User: The target is the cyclophilin TM1367-like domain-containing protein: MGTLVLIFESVGEVEVELSGKNPKTVEAIIRATPFESRVNLWGDEIYFRTPVKVPQEVGEEVVELGAVAYWPPGDALCVFFGPTPVSRPGEIRPASPVNVIGRVKGDLERLRKVKQGERVRVEYRP

The starting design is an 82-residue minibinder: QKEEKEEEEESEEEIAARILKKLLSKLFNKGTEVIQKALNSVSGDNPEEEKEYYARLAILKEMFMELEGKLEEIEEEAEEEQ

Structure prediction before any mutation:
């Protein structure tokens, strides 16, 4: 399985190790690459709209640190690098169930420098 | 020469869109805070009410994304007409 790469204006390339958990969602995201969008922030979550429209697959209400997931209500990719405004202590909780597609490789600290409204480009590297 | 082209040609629509995006973000953060407090008060004891609050949160978040996108489109269109 190749690598999904998120390219943020502020911090450059962020690599995502794709998982097999939601294969239909992963395939749809890959087919849509490359694409560009604009960042939204929500607590320690980056999210942005995609051209992908797929339903909930294996939905998770709580995710692991560094998770990258698809959020069906907003047709959005999400990157979780810490708690969201609705997280309980010790957990990371999306606004509603998400299809987890992978995990950020490497250091998450630099994601804190990503700004509301900045551009992001999504690429797939086989 | 760059000063008059880039700064003086920004339309009132572009300026308004930027201001509205900032206000929208503050409103979204406040709305999220209200729902977060409601969820904290009902956690675990009333699953139907909890489900309703999560549904409202998802709608709020989706509306924010849609409105943000429309304001971005307005700003871009105004820039292109310059």
């Amino acid at each position: 399985m190749g690598t999904l790469v998120l390219i943020f204006e502020s911090v450059g390339e962020v690599e995502v190790e794709l998982s097999g958990k939601n294969p239909k969602t992963v395939e749809a995201i890959i087919r849509a690459t490359p694409f560009e969008s604009r960042v939204n922030l929500w607590g320690d979550e980056i999210y942005f709209r995609t051209p992908v429209k797929v339903p909930q697959e294996v939905g998770e209400e709580v995710v692991e640190l560094g998770a990258v997931a698809y959020w069906p209500p907003g047709d959005a990719l999400c990157v979780f690098f810490g708690p969201t405004p609705v997280s309980r202590p010790g957990e990371i909780r999306p606004a509603s169930p998400v299809n987890v597609i992978g995990r950020v490789k490497g250091d998450l600290e630099r994601l804190r420098k990503v700004k509301q409204g900045e551009r992001v480009r999504v690429e797939y590297r086989p | 020469q760059k000063e008059e082209k880039e700064e003086e040609e920004e339309s009132e629509e572009e300026i308004a869109a930027r201001i509205l995006k900032k206000l929208l973000s503050k409103l979204f953060n406040k709305g999220t805070e209200v729902i977060q407090k409601a969820l904290n008060s009902v956690s675990g004891d009333n699953p139907e009410e909890e489900k309703e609050y999560y549904a409202r949160l998802a709608i709020l978040k989706e509306m924010f994304m849609e409105l943000e996108g429309k304001l971005e489109e307005i700003e871009e269109e105004a820039e292109e007409e310059q």

Where do they meet?

Reply: Two binder helices lie across the target's strands and loops, covering its aromatic W42, Y47 and W71 and its loop residues P85 and V86. The target's charged R38, E45, R49 and R88 are also within reach. All structures and binding effects here come from computation, with nothing measured. Each variant is compared with its parent, the best design up to that point.

User: Binder M65, in helix 2, rests against target Y47, F48, R49, G74 and A76. What does M65->H do?

Reply: Predicted binding is much weaker, and no reliable pose emerges. A rigid, polar ring probably suits this largely nonpolar patch poorly.

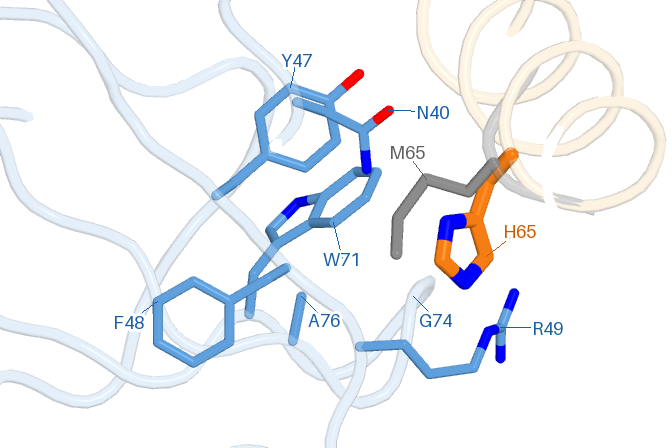
M65->H overlaid on the parent's pose near target Y47, R49 and G74, with the old side chain gray, the new one orange and target residues blue. These views use one predicted model apiece and draw its polar contacts as dashes; a bond that most other predictions lack is treated as absent in the text.

User: Binder F64 lies on target N40. How about F64->R?

Reply: It scores far below the parent, and its placement is uncertain. The flat ring may cover N40 in a way that a flexible, charged chain cannot.

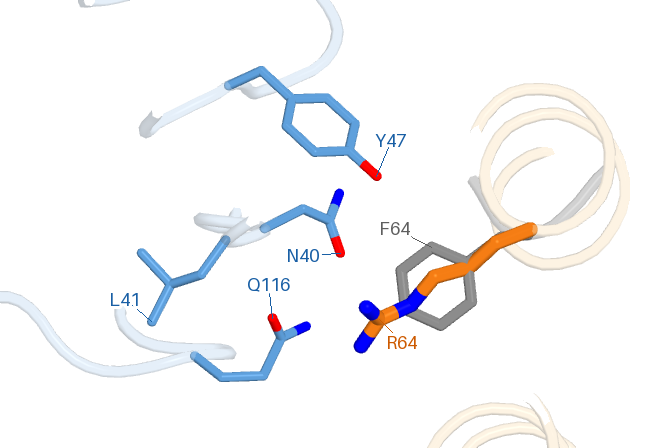
F64->R with target N40, L41 and Y47.

User: Binder F28, in helix 1, contacts target W42, while binder E62 grazes target W71 and P73. What about F28->W with E62->S?

Reply: The predicted effect is negative. Both new residues keep those contacts, but binder Q36 loses its hydrogen bond to the target's P85 backbone. Neither change can be blamed individually.

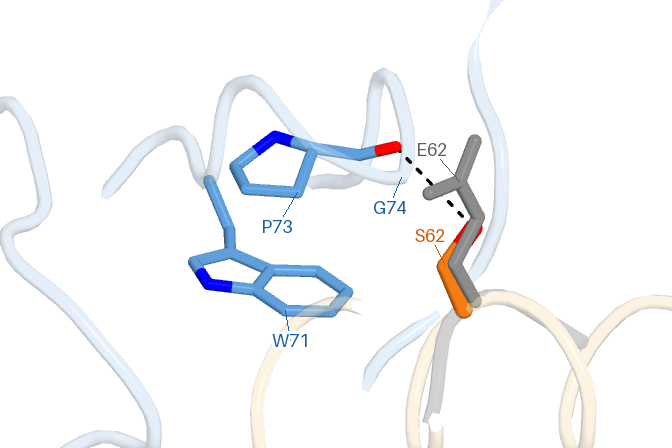
E62->S with target W71, P73 and G74.

User: Binder K61 sits among target W42, Y47 and W71 and forms a salt bridge with target E45. And K61->W?

Reply: Predicted binding is sharply reduced, with no dependable pose. Tryptophan cannot pair with E45 as lysine does, and it may crowd the surrounding rings.

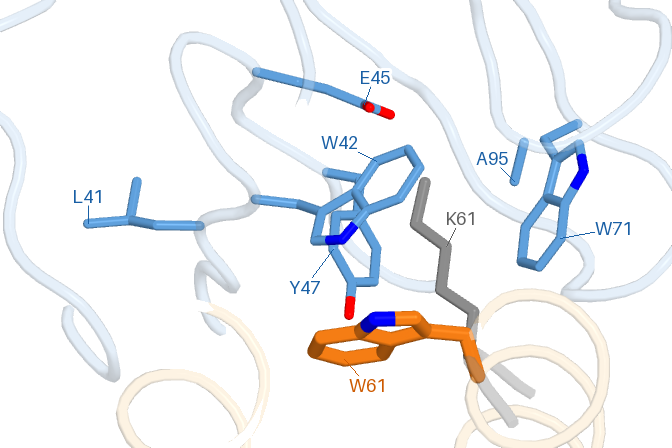
K61->W with target W42, E45, Y47 and W71.

User: Back at binder M65, on the target patch around Y47, what does M65->L give?

Reply: This variant scores below the parent. Leucine still touches target Y47, R49 and G74 but no longer F48 or A76, which suggests that shape matters as well as hydrophobicity.

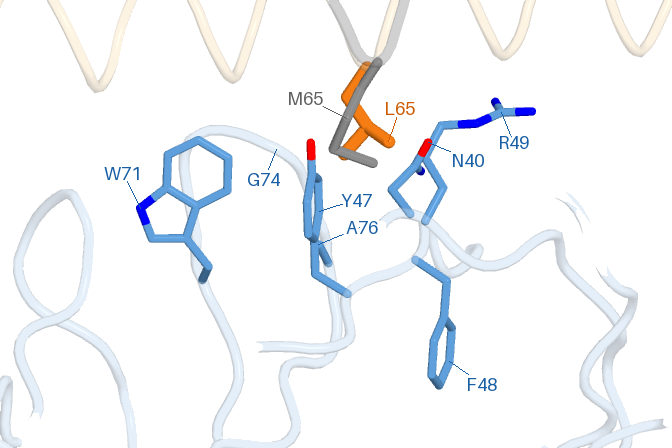
M65->L with target Y47, F48, R49, G74 and A76.

User: What about K61->L, replacing the binder lysine between the target's aromatic rings and E45?

Reply: The predicted effect is strongly negative, and the binder has no convincing placement. Since both leucine and tryptophan fare badly, the site probably needs lysine's slender chain and positive tip.

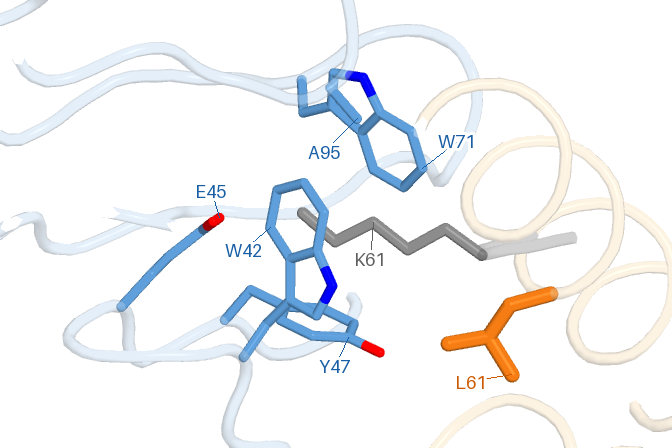
K61->L with target W42, E45, Y47 and W71.

User: Binder E50 and E72 form salt bridges with target R88 and R38, respectively. What follows from E50->I with E72->N?

Reply: Predicted binding is weaker. Binder I50 makes no lasting contact, and N72 only brushes target R38. Binder E68 gains a hydrogen bond to target N40, while binder T32 loses one to target W42. Removing both salt bridges is a plausible cause, though their shares cannot be separated.

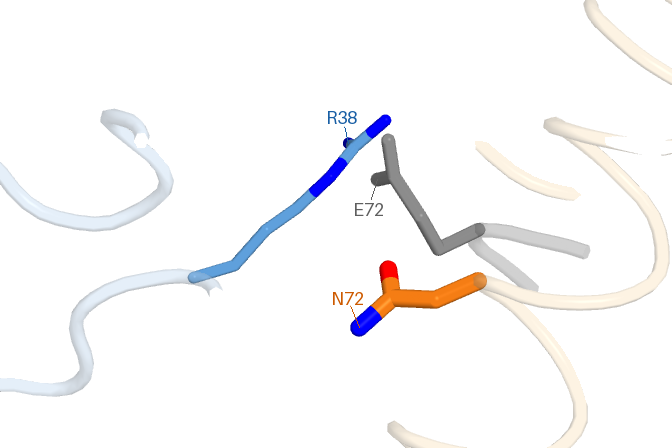
E72->N with target R38.

User: How does M65->I fare, replacing the binder methionine that spans target Y47, F48, R49, G74 and A76?

Reply: Predicted binding is improved, so this becomes the parent. Isoleucine keeps target Y47, R49 and G74, gives up F48 and A76, and adds W71. Binder L57, A58 and E62 gain packing on target P85, A95 and W71, respectively, although binder T32 leaves target W42 and binder Q36 loses its backbone hydrogen bond. Branching close to the backbone may seat the helix better than methionine or leucine does.

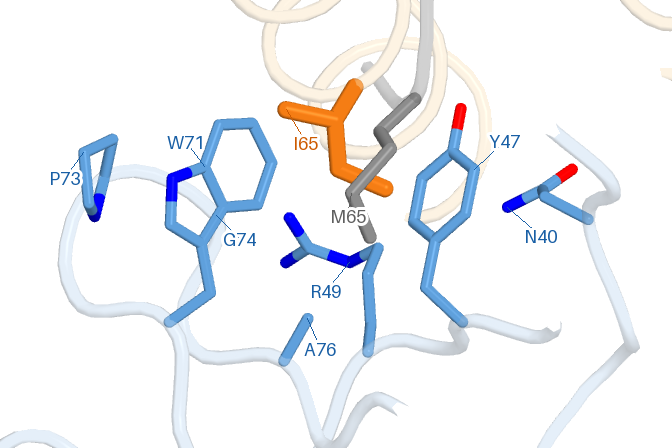
M65->I with target Y47, R49, W71 and G74.

User: Binder Q36 leans on target P85. What happens with Q36->A?

Reply: The variant scores well below the parent and has no trustworthy pose. Alanine is probably too short to support helix 1 against that loop.

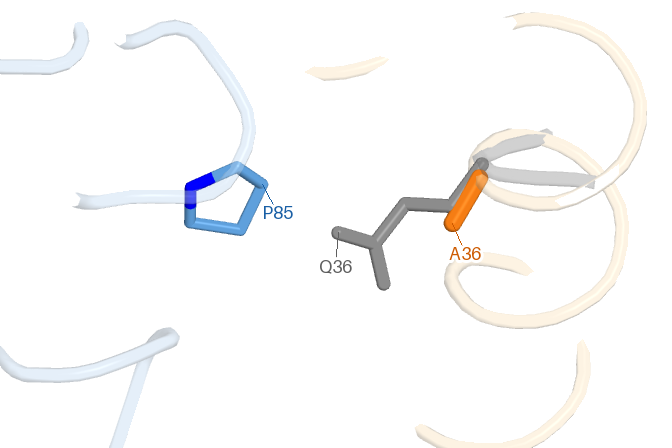
Q36->A overlaid on the parent's pose beside target P85.

User: Binder Y54 now touches target V86. What does Y54->Q do?

Reply: Predicted binding is stronger, and the change is carried forward. Glutamine stays against V86 and adds a hydrogen bond to its backbone, while binder F64 loses a contact with target Y47. The amide likely satisfies an exposed backbone group in the loop.

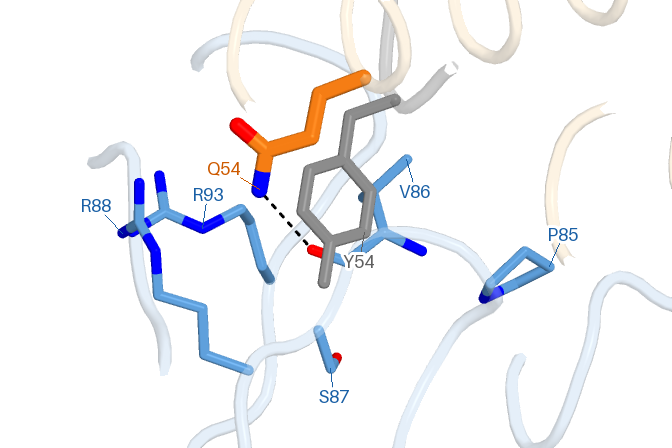
Y54->Q with target P85, V86 and R88.

User: Binder E62 contacts target W71 and P73, and binder I65 contacts target Y47, R49, W71 and G74. How about E62->K with I65->R?

Reply: Together they have a large negative predicted effect and leave the pose unresolved. Added positive charge near target R49 may be responsible, as may lost nonpolar packing, but neither change is tested alone.

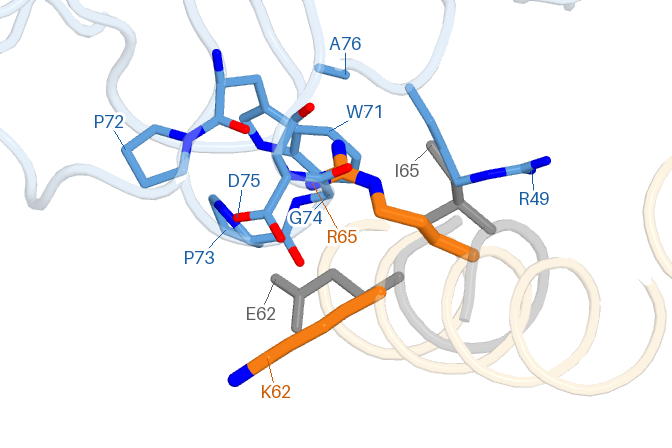
E62->K and I65->R overlaid on the parent's pose near target R49, W71 and P73.

User: Binder L39 only skims target P85 and V86. And L39->F?

Reply: Predicted binding is greatly reduced. The phenylalanine finds no stable target contact, binder L57 leaves target P85, and binder E72 switches its salt bridge from target R49, its partner in this parent, to R38. The larger ring may shift how the helices sit.

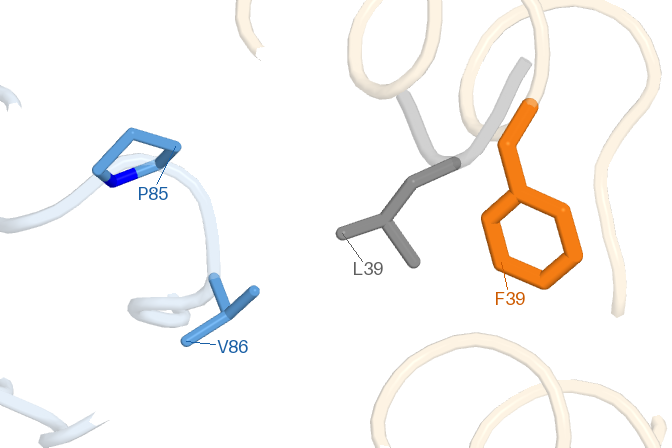
L39->F with target P85 and V86.

User: Binder E50 pairs with target R88. What comes of E50->D?

Reply: It scores far below the parent. Aspartate retains the salt bridge, so the contacts do not explain the drop.

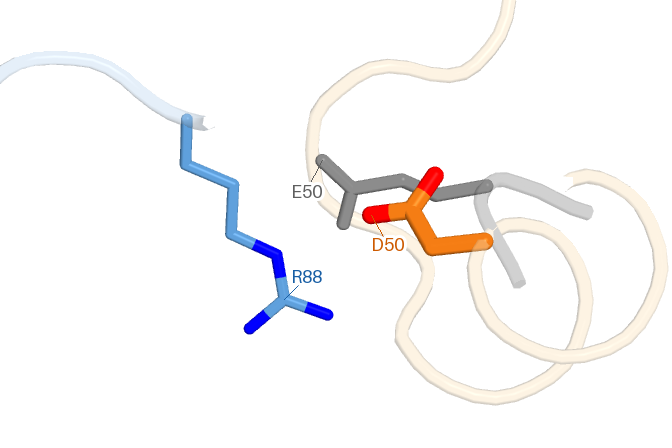
E50->D with target R88.

User: Binder L57 nestles against target P85 and V86. What about L57->Y?

Reply: Predicted binding is much weaker, with no clear docking position. Tyrosine may be too bulky for this nonpolar spot.

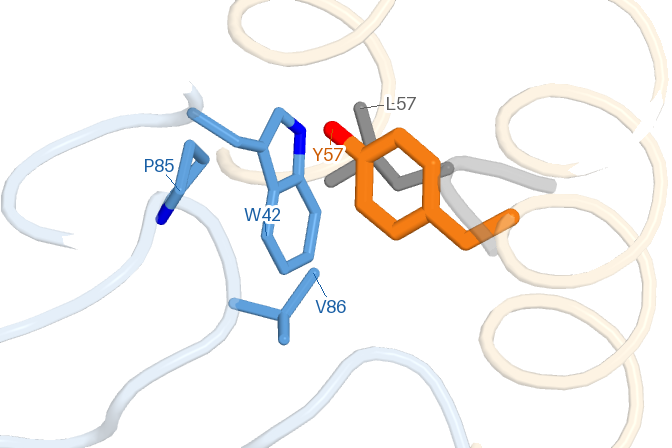
L57->Y with target W42, P85 and V86.

User: Binder E50 and E72 bridge to target R88 and R49, respectively. What do E50->R and E72->P do together?

Reply: The predicted effect is heavily negative, and no pose is credible. Arginine could repel target R88, while proline removes a charge and could disrupt helix 2. Either or both may contribute.

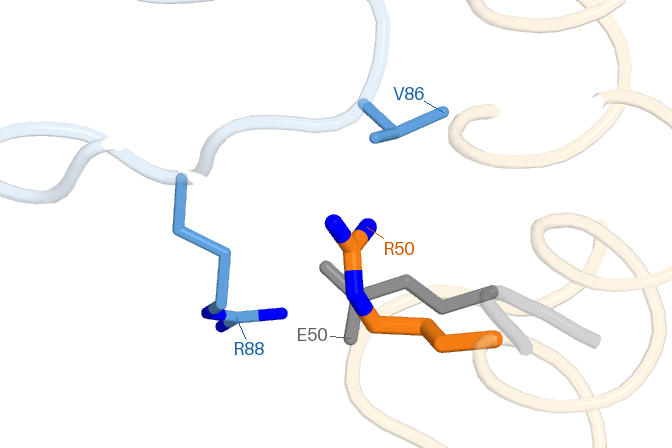
E50->R with target V86 and R88.

User: Binder S25 has no persistent target contact, and binder E72 pairs with target R49. How about S25->T with E72->D?

Reply: This variant scores above the parent and replaces it. Binder T25 reaches target Q116, and binder D72 packs against target R49 while keeping the salt bridge. Both contacts may help, but the credit cannot be divided.

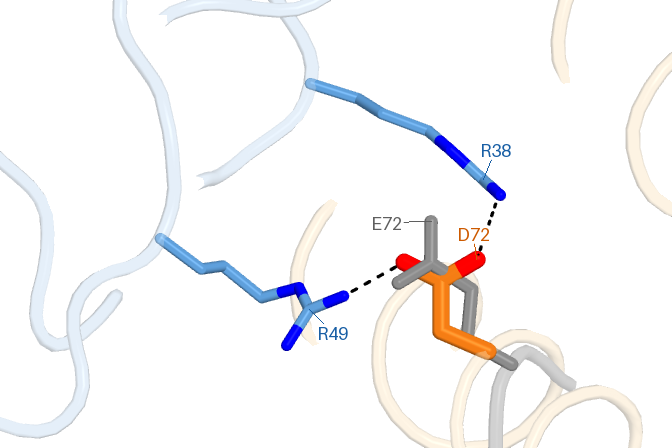
E72->D with target R38 and R49.

User: Which design is best overall?

Reply: The one carrying M65->I, Y54->Q, S25->T and E72->D, which scores far above the start and has a confidently predicted interface: QKEEKEEEEESEEEIAARILKKLLTKLFNKGTEVIQKALNSVSGDNPEEEKEYQARLAILKEMFIELEGKLDEIEEEAEEEQ

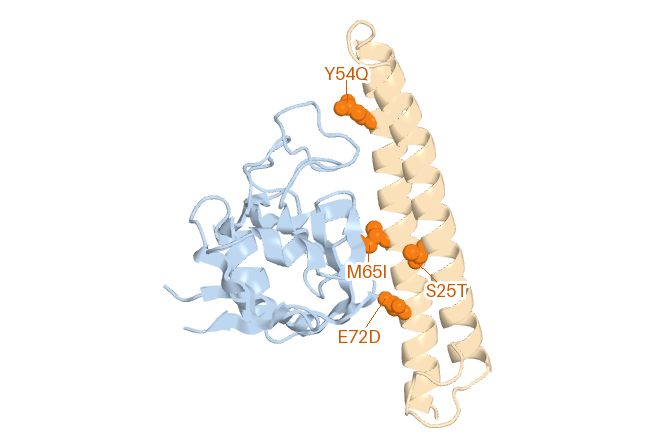
The final complex, with the target pale blue, the binder pale orange and side chains that differ from the start as orange spheres.

User: What does this target want from a binder?

Reply: The predictions favor an interface carried mainly by helix 2. At its center, binder K61 threads among target W42, Y47 and W71 to reach E45, binder F64 covers target N40, and binder I65 supplies a compact, branched, nonpolar side chain beside target Y47 and W71.

At the target's P85 and V86 loop, they favor binder L57 and Q36 for packing and binder Q54 for a backbone hydrogen bond. Acidic residues meet the flanking arginines, with binder E50 at target R88 and binder E68 and D72 at target R49. Binder D72 and T25 are supported only as a pair.

The predictions disfavor hydrophobic replacements for binder K61, aromatic rings at binder positions 39 and 57, arginine at 64, histidine or leucine at 65, and shortening to alanine at 36 or aspartate at 50. Positive charges facing the target's arginines also look risky, though that evidence comes from paired changes.